Scientist: The target is a bacterial DUF3859 domain-containing protein: MFTRHSLNLLAGIALLCGGVTTNAQASDMSSELARIRQATQRFRDINVALSEGYVIPPPGHCVDAHAEGEPRQLGAMGIHLVRPDLLGITAVSPRVNGVGTNTDFTRPTVLVYEPQAQGRHELVAVENMVFAQAWHAAGHVTRPEFHGNQYYQVIDNPLTAVDEAHGFEPHYELHIWLYRENPAGMFMPFNVRVKCLGEH

The starting design is a 76-residue minibinder: RFRRIMTPLEFHEWLNSATPEEIEEMAREAAEGATPEEREALEELLAFVRGNRSPFFRMINLAKLYKAIQRALAAR

Here is the predicted structure of the unmutated complex.
Amino acid sequence: MFTRHSLNLLAGIALLCGGVTTNAQASDMSSELARIRQATQRFRDINVALSEGYVIPPPGHCVDAHAEGEPRQLGAMGIHLVRPDLLGITAVSPRVNGVGTNTDFTRPTVLVYEPQAQGRHELVAVENMVFAQAWHAAGHVTRPEFHGNQYYQVIDNPLTAVDEAHGFEPHYELHIWLYRENPAGMFMPFNVRVKCLGEH
Amino acid sequence: RFRRIMTPLEFHEWLNSATPEEIEEMAREAAEGATPEEREALEELLAFVRGNRSPFFRMINLAKLYKAIQRALAAR
Repeated sequence: MFTRHSLNLLAGIALLCGGVTTNAQASDMSSELARIRQATQRFRDINVALSEGYVIPPPGHCVDAHAEGEPRQLGAMGIHLVRPDLLGITAVSPRVNGVGTNTDFTRPTVLVYEPQAQGRHELVAVENMVFAQAWHAAGHVTRPEFHGNQYYQVIDNPLTAVDEAHGFEPHYELHIWLYRENPAGMFMPFNVRVKCLGEH
Repeated sequence: RFRRIMTPLEFHEWLNSATPEEIEEMAREAAEGATPEEREALEELLAFVRGNRSPFFRMINLAKLYKAIQRALAAR
């Protein structure tokens, strides 16, 4: 249930998201996506994000599907910047944990960048994440969602050589591909149009 | 300019690539003008390079470290 195979839900979630959307629901989401874009477009400059409290958690790797033990054709996510105050970080050892429950994408807890030539970084997505324990301790029975798109669970599978949660305690996350079209869907974890430098 | 100022990205890259000796020297210089909170952050950075802290300590200390180190660089 809480496995790396949360990506296997991608196909199911994509089918659900593609099945039914009313005109009113599509209009509500479109308006909110525009507000999110307006609230986050300054972060196209990575130094603006870093100046406003986003940080690159070590080791600063660009996350791609193959390195995560997933099929290479899924593509990549990018380099994640996190916002510790919005995450409500309470611990950094042995794993990173926090008490924040922010699901407001106009103040995303995570920004995702594609590394490019000459040290440039292009903003490709915004993301929210919440620690699963904190989310449920706040009284929620189900995972967070955004307009019916359920967050994906991320938890380290100790049977693999890959730490799928990258040193973080179990959490829920959702990408919104506002700045790089994702042919697989706007809310899918990996995007074939994102490349990590020095990757396959 | 006559001062060396790192961008926030350059600072992140420096922390990932600097040797323990470089970090210890910078921390000593930065401590001279540090506030108590900044000094505490610098001591955690030193504990990290000495093997006594998680690399994730940066998630709660980065702004204080950046401010203190930039001040030291500006004073050179």

Where do they meet?

Colleague: On a largely nonpolar surface. The binder's first helix lies against target Asn47, Leu50, Ile56 and His121, while its fourth meets target loop residues including Val55, Pro58, Ile89, Val92 and Val96. All structures and outcomes here are computed rather than measured.

Scientist: In the first trial, might P8D be expected to bind more poorly?

Colleague: Yes, far poorer binding is expected. Binder Pro8, in the first helix, rests against target Asn47 and Leu50. With aspartate, no reliable binding arrangement emerges, perhaps because a charge suits the leucine less than proline's rigid, nonpolar ring does.

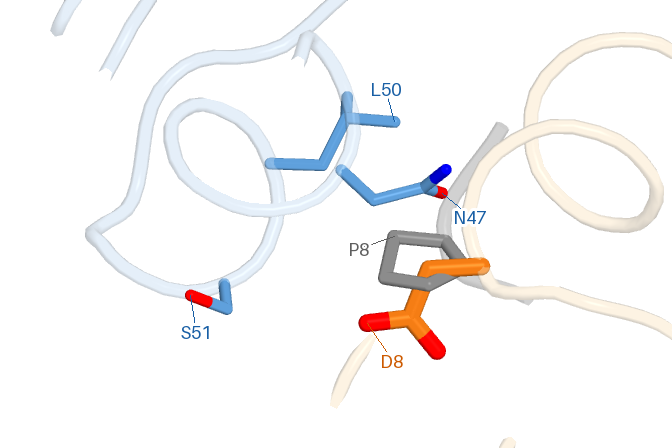
P8D beside target Asn47, Leu50 and Ser51, with the old side chain gray, the new one orange and target residues blue. Here and below, any dashes link polar atoms that lie close in one sampled model; the text goes by what most predictions agree on, which may be fewer bonds.

Scientist: Does F56R disrupt association with the target?

Colleague: Yes, severe disruption is predicted. Binder Phe56, in the fourth helix, nestles among target Pro58, Val92, Val96 and Gly167. Arginine leaves the complex uncertain, probably because burying a charge there is costly.

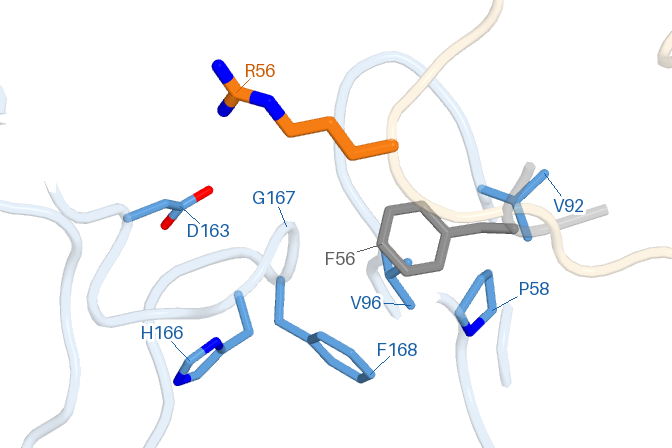
F56R laid onto the earlier pose, near target Pro58, Val92, Val96 and Gly167.

Scientist: What is the expected outcome of F56I against the best design so far?

Colleague: Likely impaired binding. Of the ring's target partners, isoleucine keeps only Val96. Being nonpolar seems insufficient without phenylalanine's reach and flat face.

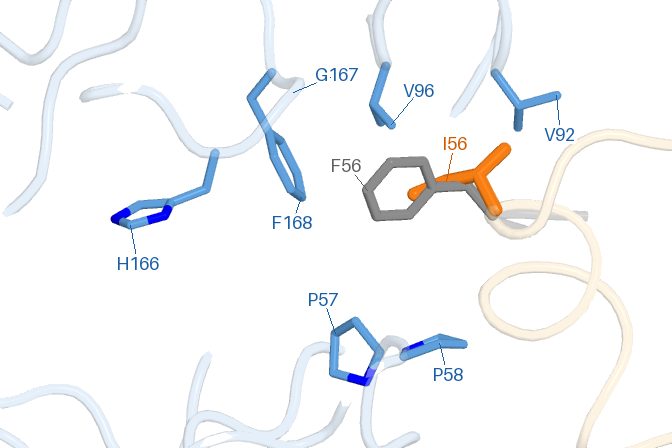
F56I among target Pro58, Val92, Val96 and Gly167.

Scientist: Does I60L give better affinity?

Colleague: No, predicted affinity is about equal, so the swap is not kept. Binder Ile60, in the fourth helix, has no steady partner. Leucine reaches target Ile89 and Val92, but binder Arg58 leaves target Pro58, possibly offsetting the gain.

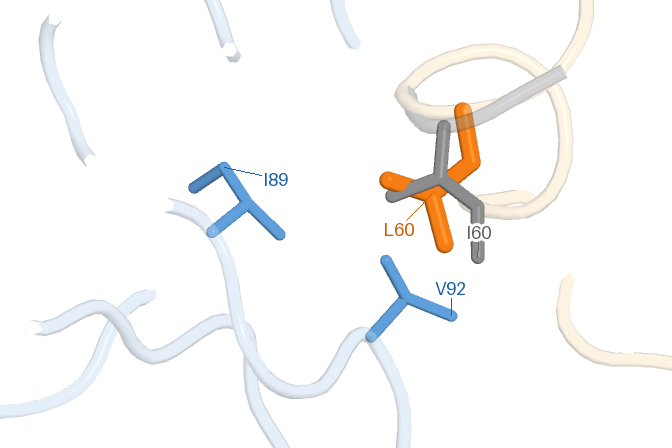
I60L beside target Ile89 and Val92.

Scientist: Might M59K weaken binding?

Colleague: Yes, much weaker binding is expected. Binder Met59, also in the fourth helix, lies against target Ile89 and Val96. Lysine gives no dependable placement; it is similarly long, but its charged tip presumably resists such oily surroundings.

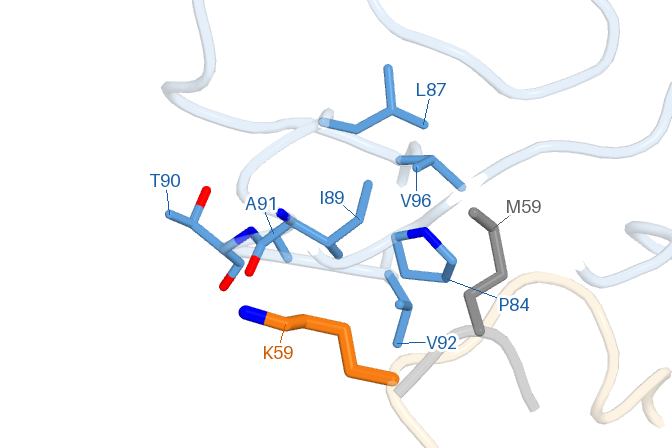
M59K laid onto the earlier pose, near target Pro84, Ile89 and Val96.

Scientist: Does N61F disrupt association?

Colleague: Yes, association is predicted to suffer. Neither side chain steadily touches the target from this fourth-helix position. Binder Phe56 gains target Pro57 and Val82, binder Met59 trades target Ile89 for Val55, and binder Arg58 loses target Pro58. That mixture doesn't clearly explain the decline.

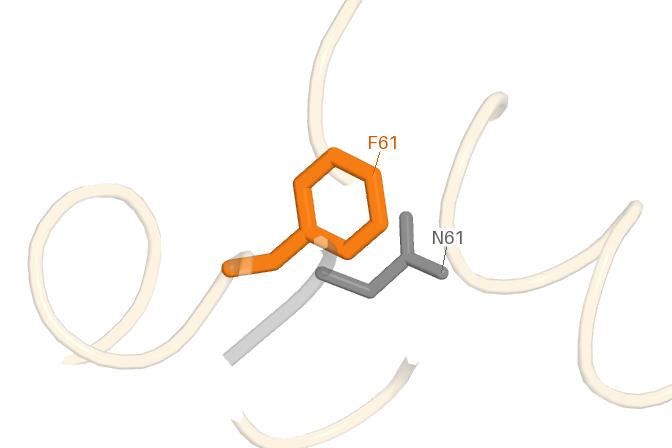
N61F, with no target residue close enough to draw.

Scientist: How should S54I compare with the best design so far?

Colleague: Binding is likely impaired. Binder Ser54, in the loop before the fourth helix, grazes target Val92 and Ser93; isoleucine holds no steady contact. The binder shifts, its His12 gaining target Val55 and its Phe57 gaining target Val92. However, its Pro55 and Arg58 leave target Pro58, and its Phe56 leaves target Val96, which may matter more.

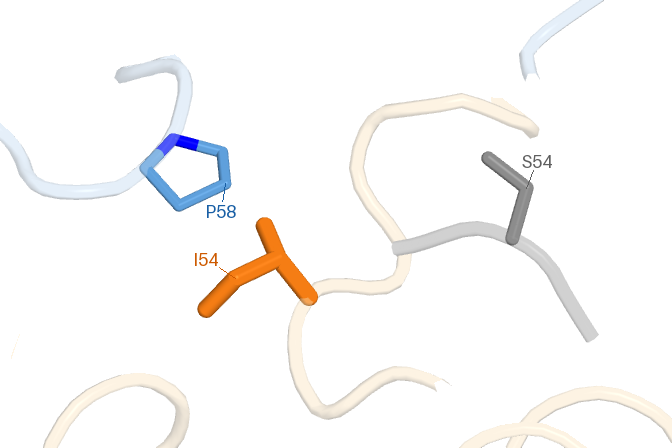
S54I near target Pro58, with the old binder laid onto the new pose.

Scientist: Does M59I give better affinity?

Colleague: Yes, better affinity is predicted, and the swap carries forward. Where methionine touches target Ile89 and Val96, isoleucine meets Pro57, Pro84 and Val96. Binder Ile60 also reaches target Val92. A compact, branched side chain may fit this nonpolar patch more snugly.

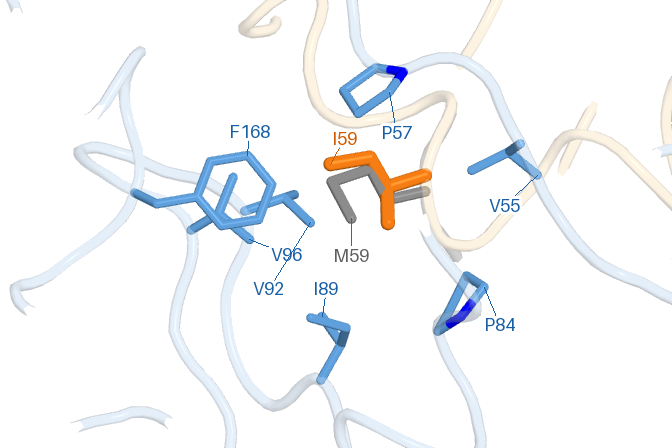
M59I among target Pro57, Pro84, Ile89 and Val96.

Scientist: On that design, might F56Y bind more poorly?

Colleague: Yes, poorer binding is expected. Tyrosine retains the ring's contacts with target Pro58, Val92, Val96 and Gly167, and adds a hydrogen bond to the backbone of target His166. That bond may not repay the cost of stripping water from the hydroxyl.

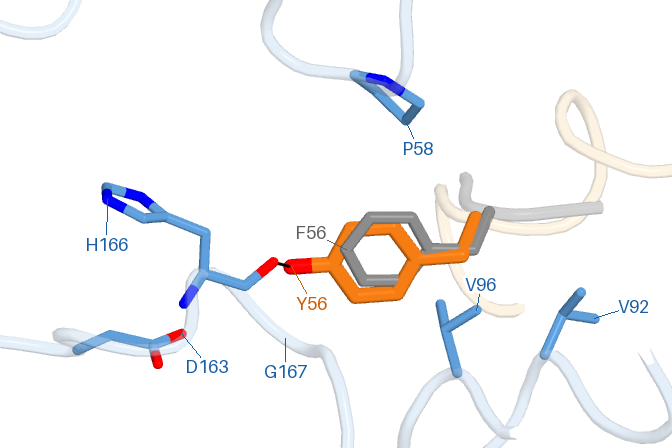
F56Y among target Pro58, Val92, Val96 and His166.

Scientist: Does P55F disrupt association?

Colleague: Yes, severely, according to the prediction. Binder Pro55 starts the fourth helix against target Pro58, whereas phenylalanine finds no steady partner. The binder moves: its Phe57 gains target Val92, but it loses packing against target Gly167 and Pro84 and a hydrogen bond to target Ile56. Proline's compact ring may help seat the helix.

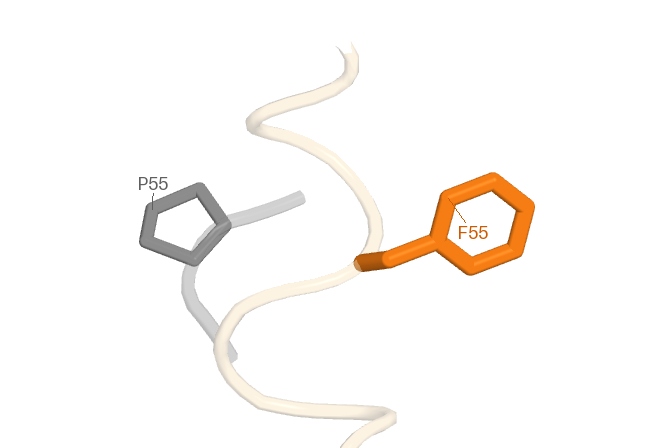
P55F, with the old binder laid onto the new pose and no target residue close enough to draw.

Scientist: What is the expected outcome of E44R?

Colleague: Likely improved binding, so it joins M59I in the best design so far. Neither residue steadily contacts the target from this third-helix position. Binder Phe56 gains target Val55 and Pro57, and binder Phe57 gains target Val92. Meanwhile, binder Leu9 loses target Ile46 and His121, and binder His12 loses target Leu50. The charge reversal may act indirectly; the contacts don't establish how.

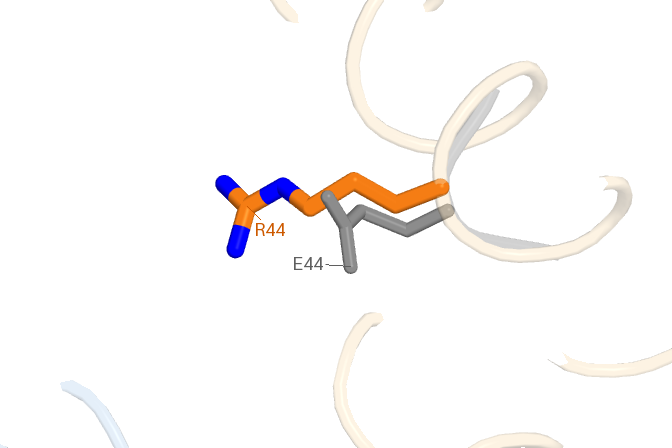
E44R, with the old binder laid onto the new pose and no target residue close enough to draw.

Scientist: With both swaps present, does F56Y give better affinity?

Colleague: No, predicted affinity is far poorer. Phenylalanine now touches target Val55, Pro57, Pro58, Val92 and Val96, while tyrosine keeps only Pro58 and Val92. Binder Pro55 and Ile59 also lose packing, and binder His12 trades target Ile56 for Leu50. The hydroxyl seems even harder to accommodate in this arrangement.

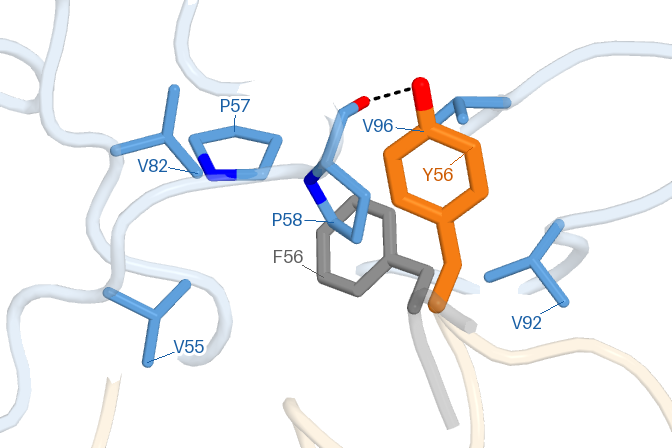
F56Y among target Val55, Pro57, Pro58, Val92 and Val96.

Scientist: Might W14F bind more poorly?

Colleague: Yes, far poorer binding is expected. Neither ring steadily touches the target from the first helix. That helix regains target contacts through binder Leu9 and His12, but binder Phe56, Leu62 and Ala63 lose target Val55, Leu50 and Ser51, respectively. The larger tryptophan may support the arrangement of the binder's helices.

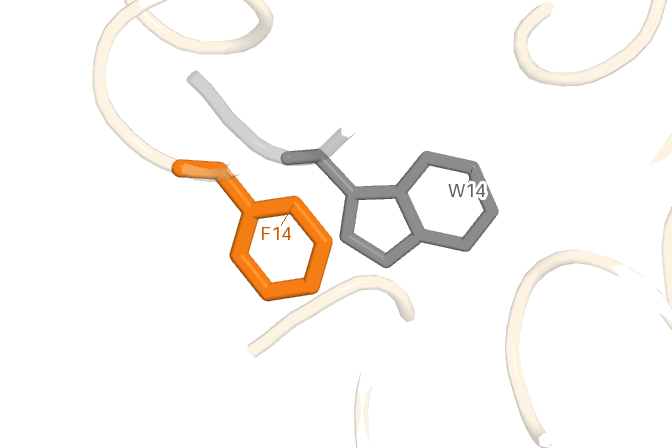
W14F, with no target residue close enough to draw.

Scientist: Does P55F disrupt association now that E44R is present?

Colleague: Yes, severe disruption is again predicted. Proline still rests on target Pro58, while the phenylalanine variant cannot be placed reliably. Extra bulk or lost backbone rigidity could be responsible.

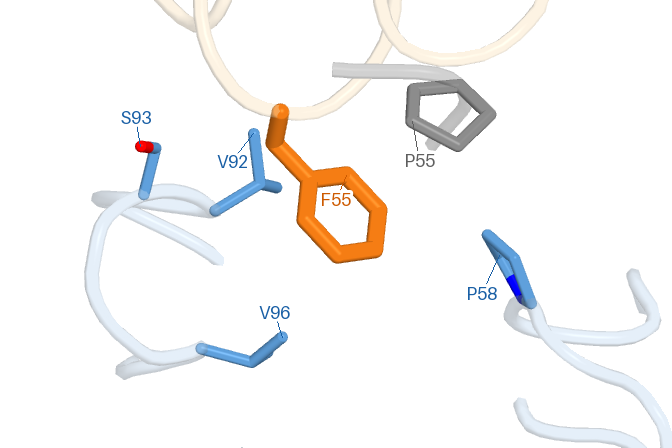
P55F laid onto the earlier pose, near target Pro58, Val92, Ser93 and Val96.

Scientist: How should S54E fare against the best design so far?

Colleague: Binding is likely much impaired. Binder Ser54 only brushes target Val92, yet glutamate yields no convincing complex. Together with the isoleucine trial, this suggests the loop needs a small residue, perhaps one that caps the following helix.

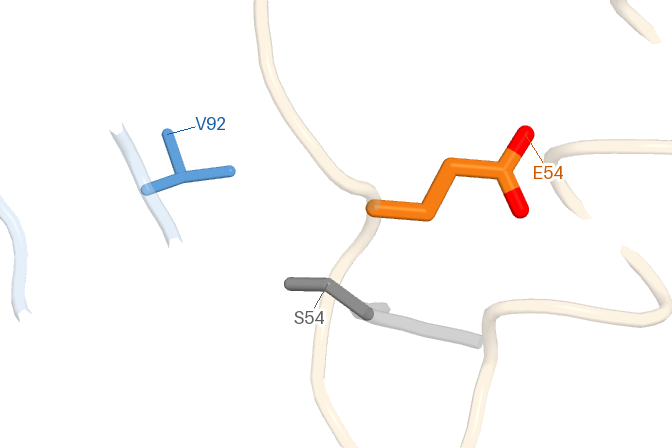
S54E laid onto the earlier pose, beside target Val92.

Scientist: Does F56E give better affinity?

Colleague: No, far poorer affinity is predicted. Glutamate replaces the ring lying among the target's valines and prolines, and the binding arrangement becomes uncertain. Given the arginine trial, this patch appears to reject either charge.

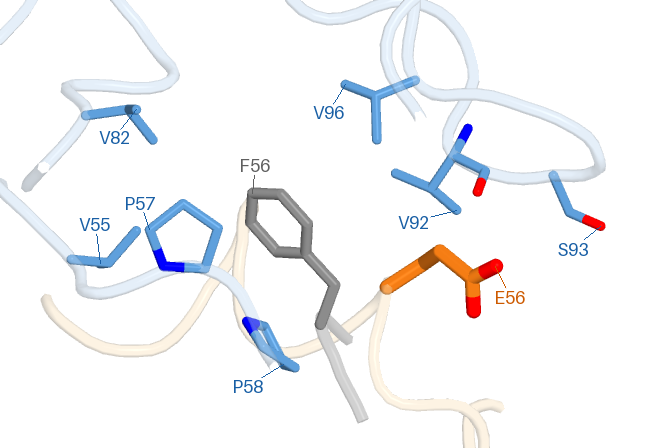
F56E among target Val55, Pro57, Pro58, Val92 and Val96.

Scientist: Might I60L bind more poorly in the present design?

Colleague: No, binding should be similar, and isoleucine stays. Binder Ile60 now touches target Pro84 and Ile89, while leucine keeps just Pro84. The position seems to tolerate either shape.

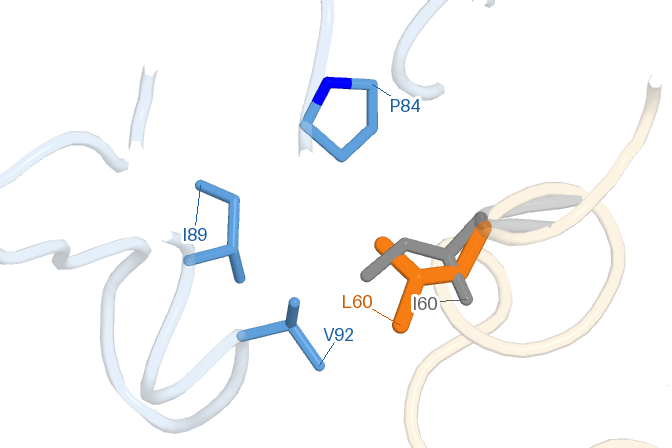
I60L beside target Pro84, Ile89 and Val92.

Scientist: Does H12Q disrupt association?

Colleague: Yes, a large loss is predicted. Binder His12, in the first helix, lies against target Ile56 and hydrogen-bonds to its backbone. Glutamine does both too, so those contacts don't explain the loss. The binder shifts, however, suggesting that histidine's ring helps set its orientation.

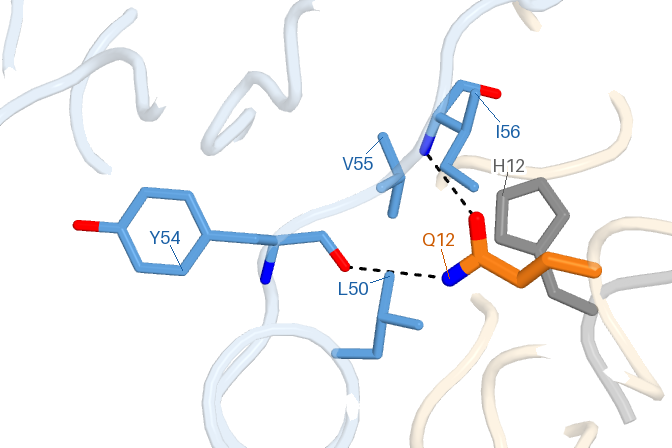
H12Q beside target Leu50, Tyr54, Val55 and Ile56.

Scientist: Which design is best overall?

Colleague: The one carrying M59I and E44R, with a confidently modelled interface and far better predicted binding than the start: RFRRIMTPLEFHEWLNSATPEEIEEMAREAAEGATPEEREALERLLAFVRGNRSPFFRIINLAKLYKAIQRALAAR

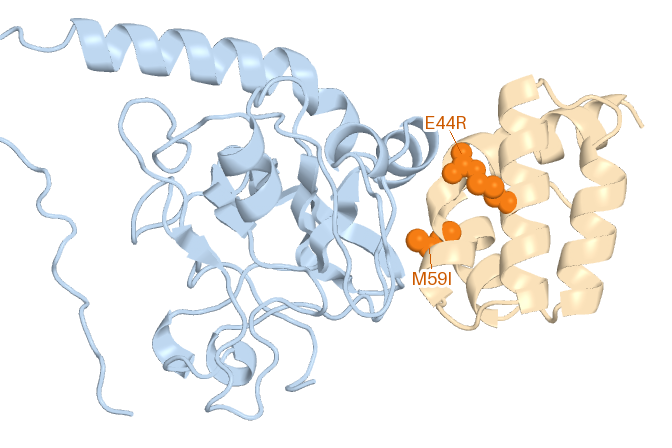
The final complex, with the target pale blue, the binder pale orange and the side chains changed by E44R and M59I as orange spheres.

Scientist: What does this target want from a binder?

Colleague: The predictions favor closely fitted nonpolar side chains along the binder's fourth helix. Its Phe56 spans target Val55, Pro57, Pro58, Val92 and Val96, and its Pro55 meets target Pro58. Binder position 59 favors isoleucine, which ends up against target Val55, while position 60 accepts isoleucine or leucine beside target Pro84. Binder Phe57, Leu62 and Ala63 extend the packing, though no trial varies them.

In the first helix, the predictions favor binder Pro8 against target Asn47 and Leu50, and binder His12 at target Ile56; binder Leu9 adds a backbone hydrogen bond to target Asn47. They also favor binder Trp14, Arg44 and Ser54, despite little or no direct contact.

They argue against the charges tried at binder positions 8, 54, 56 and 59, extra bulk at 54, 55 and 61, and even an added hydroxyl at 56. Gaining or keeping a hydrogen bond is not enough by itself to preserve predicted binding.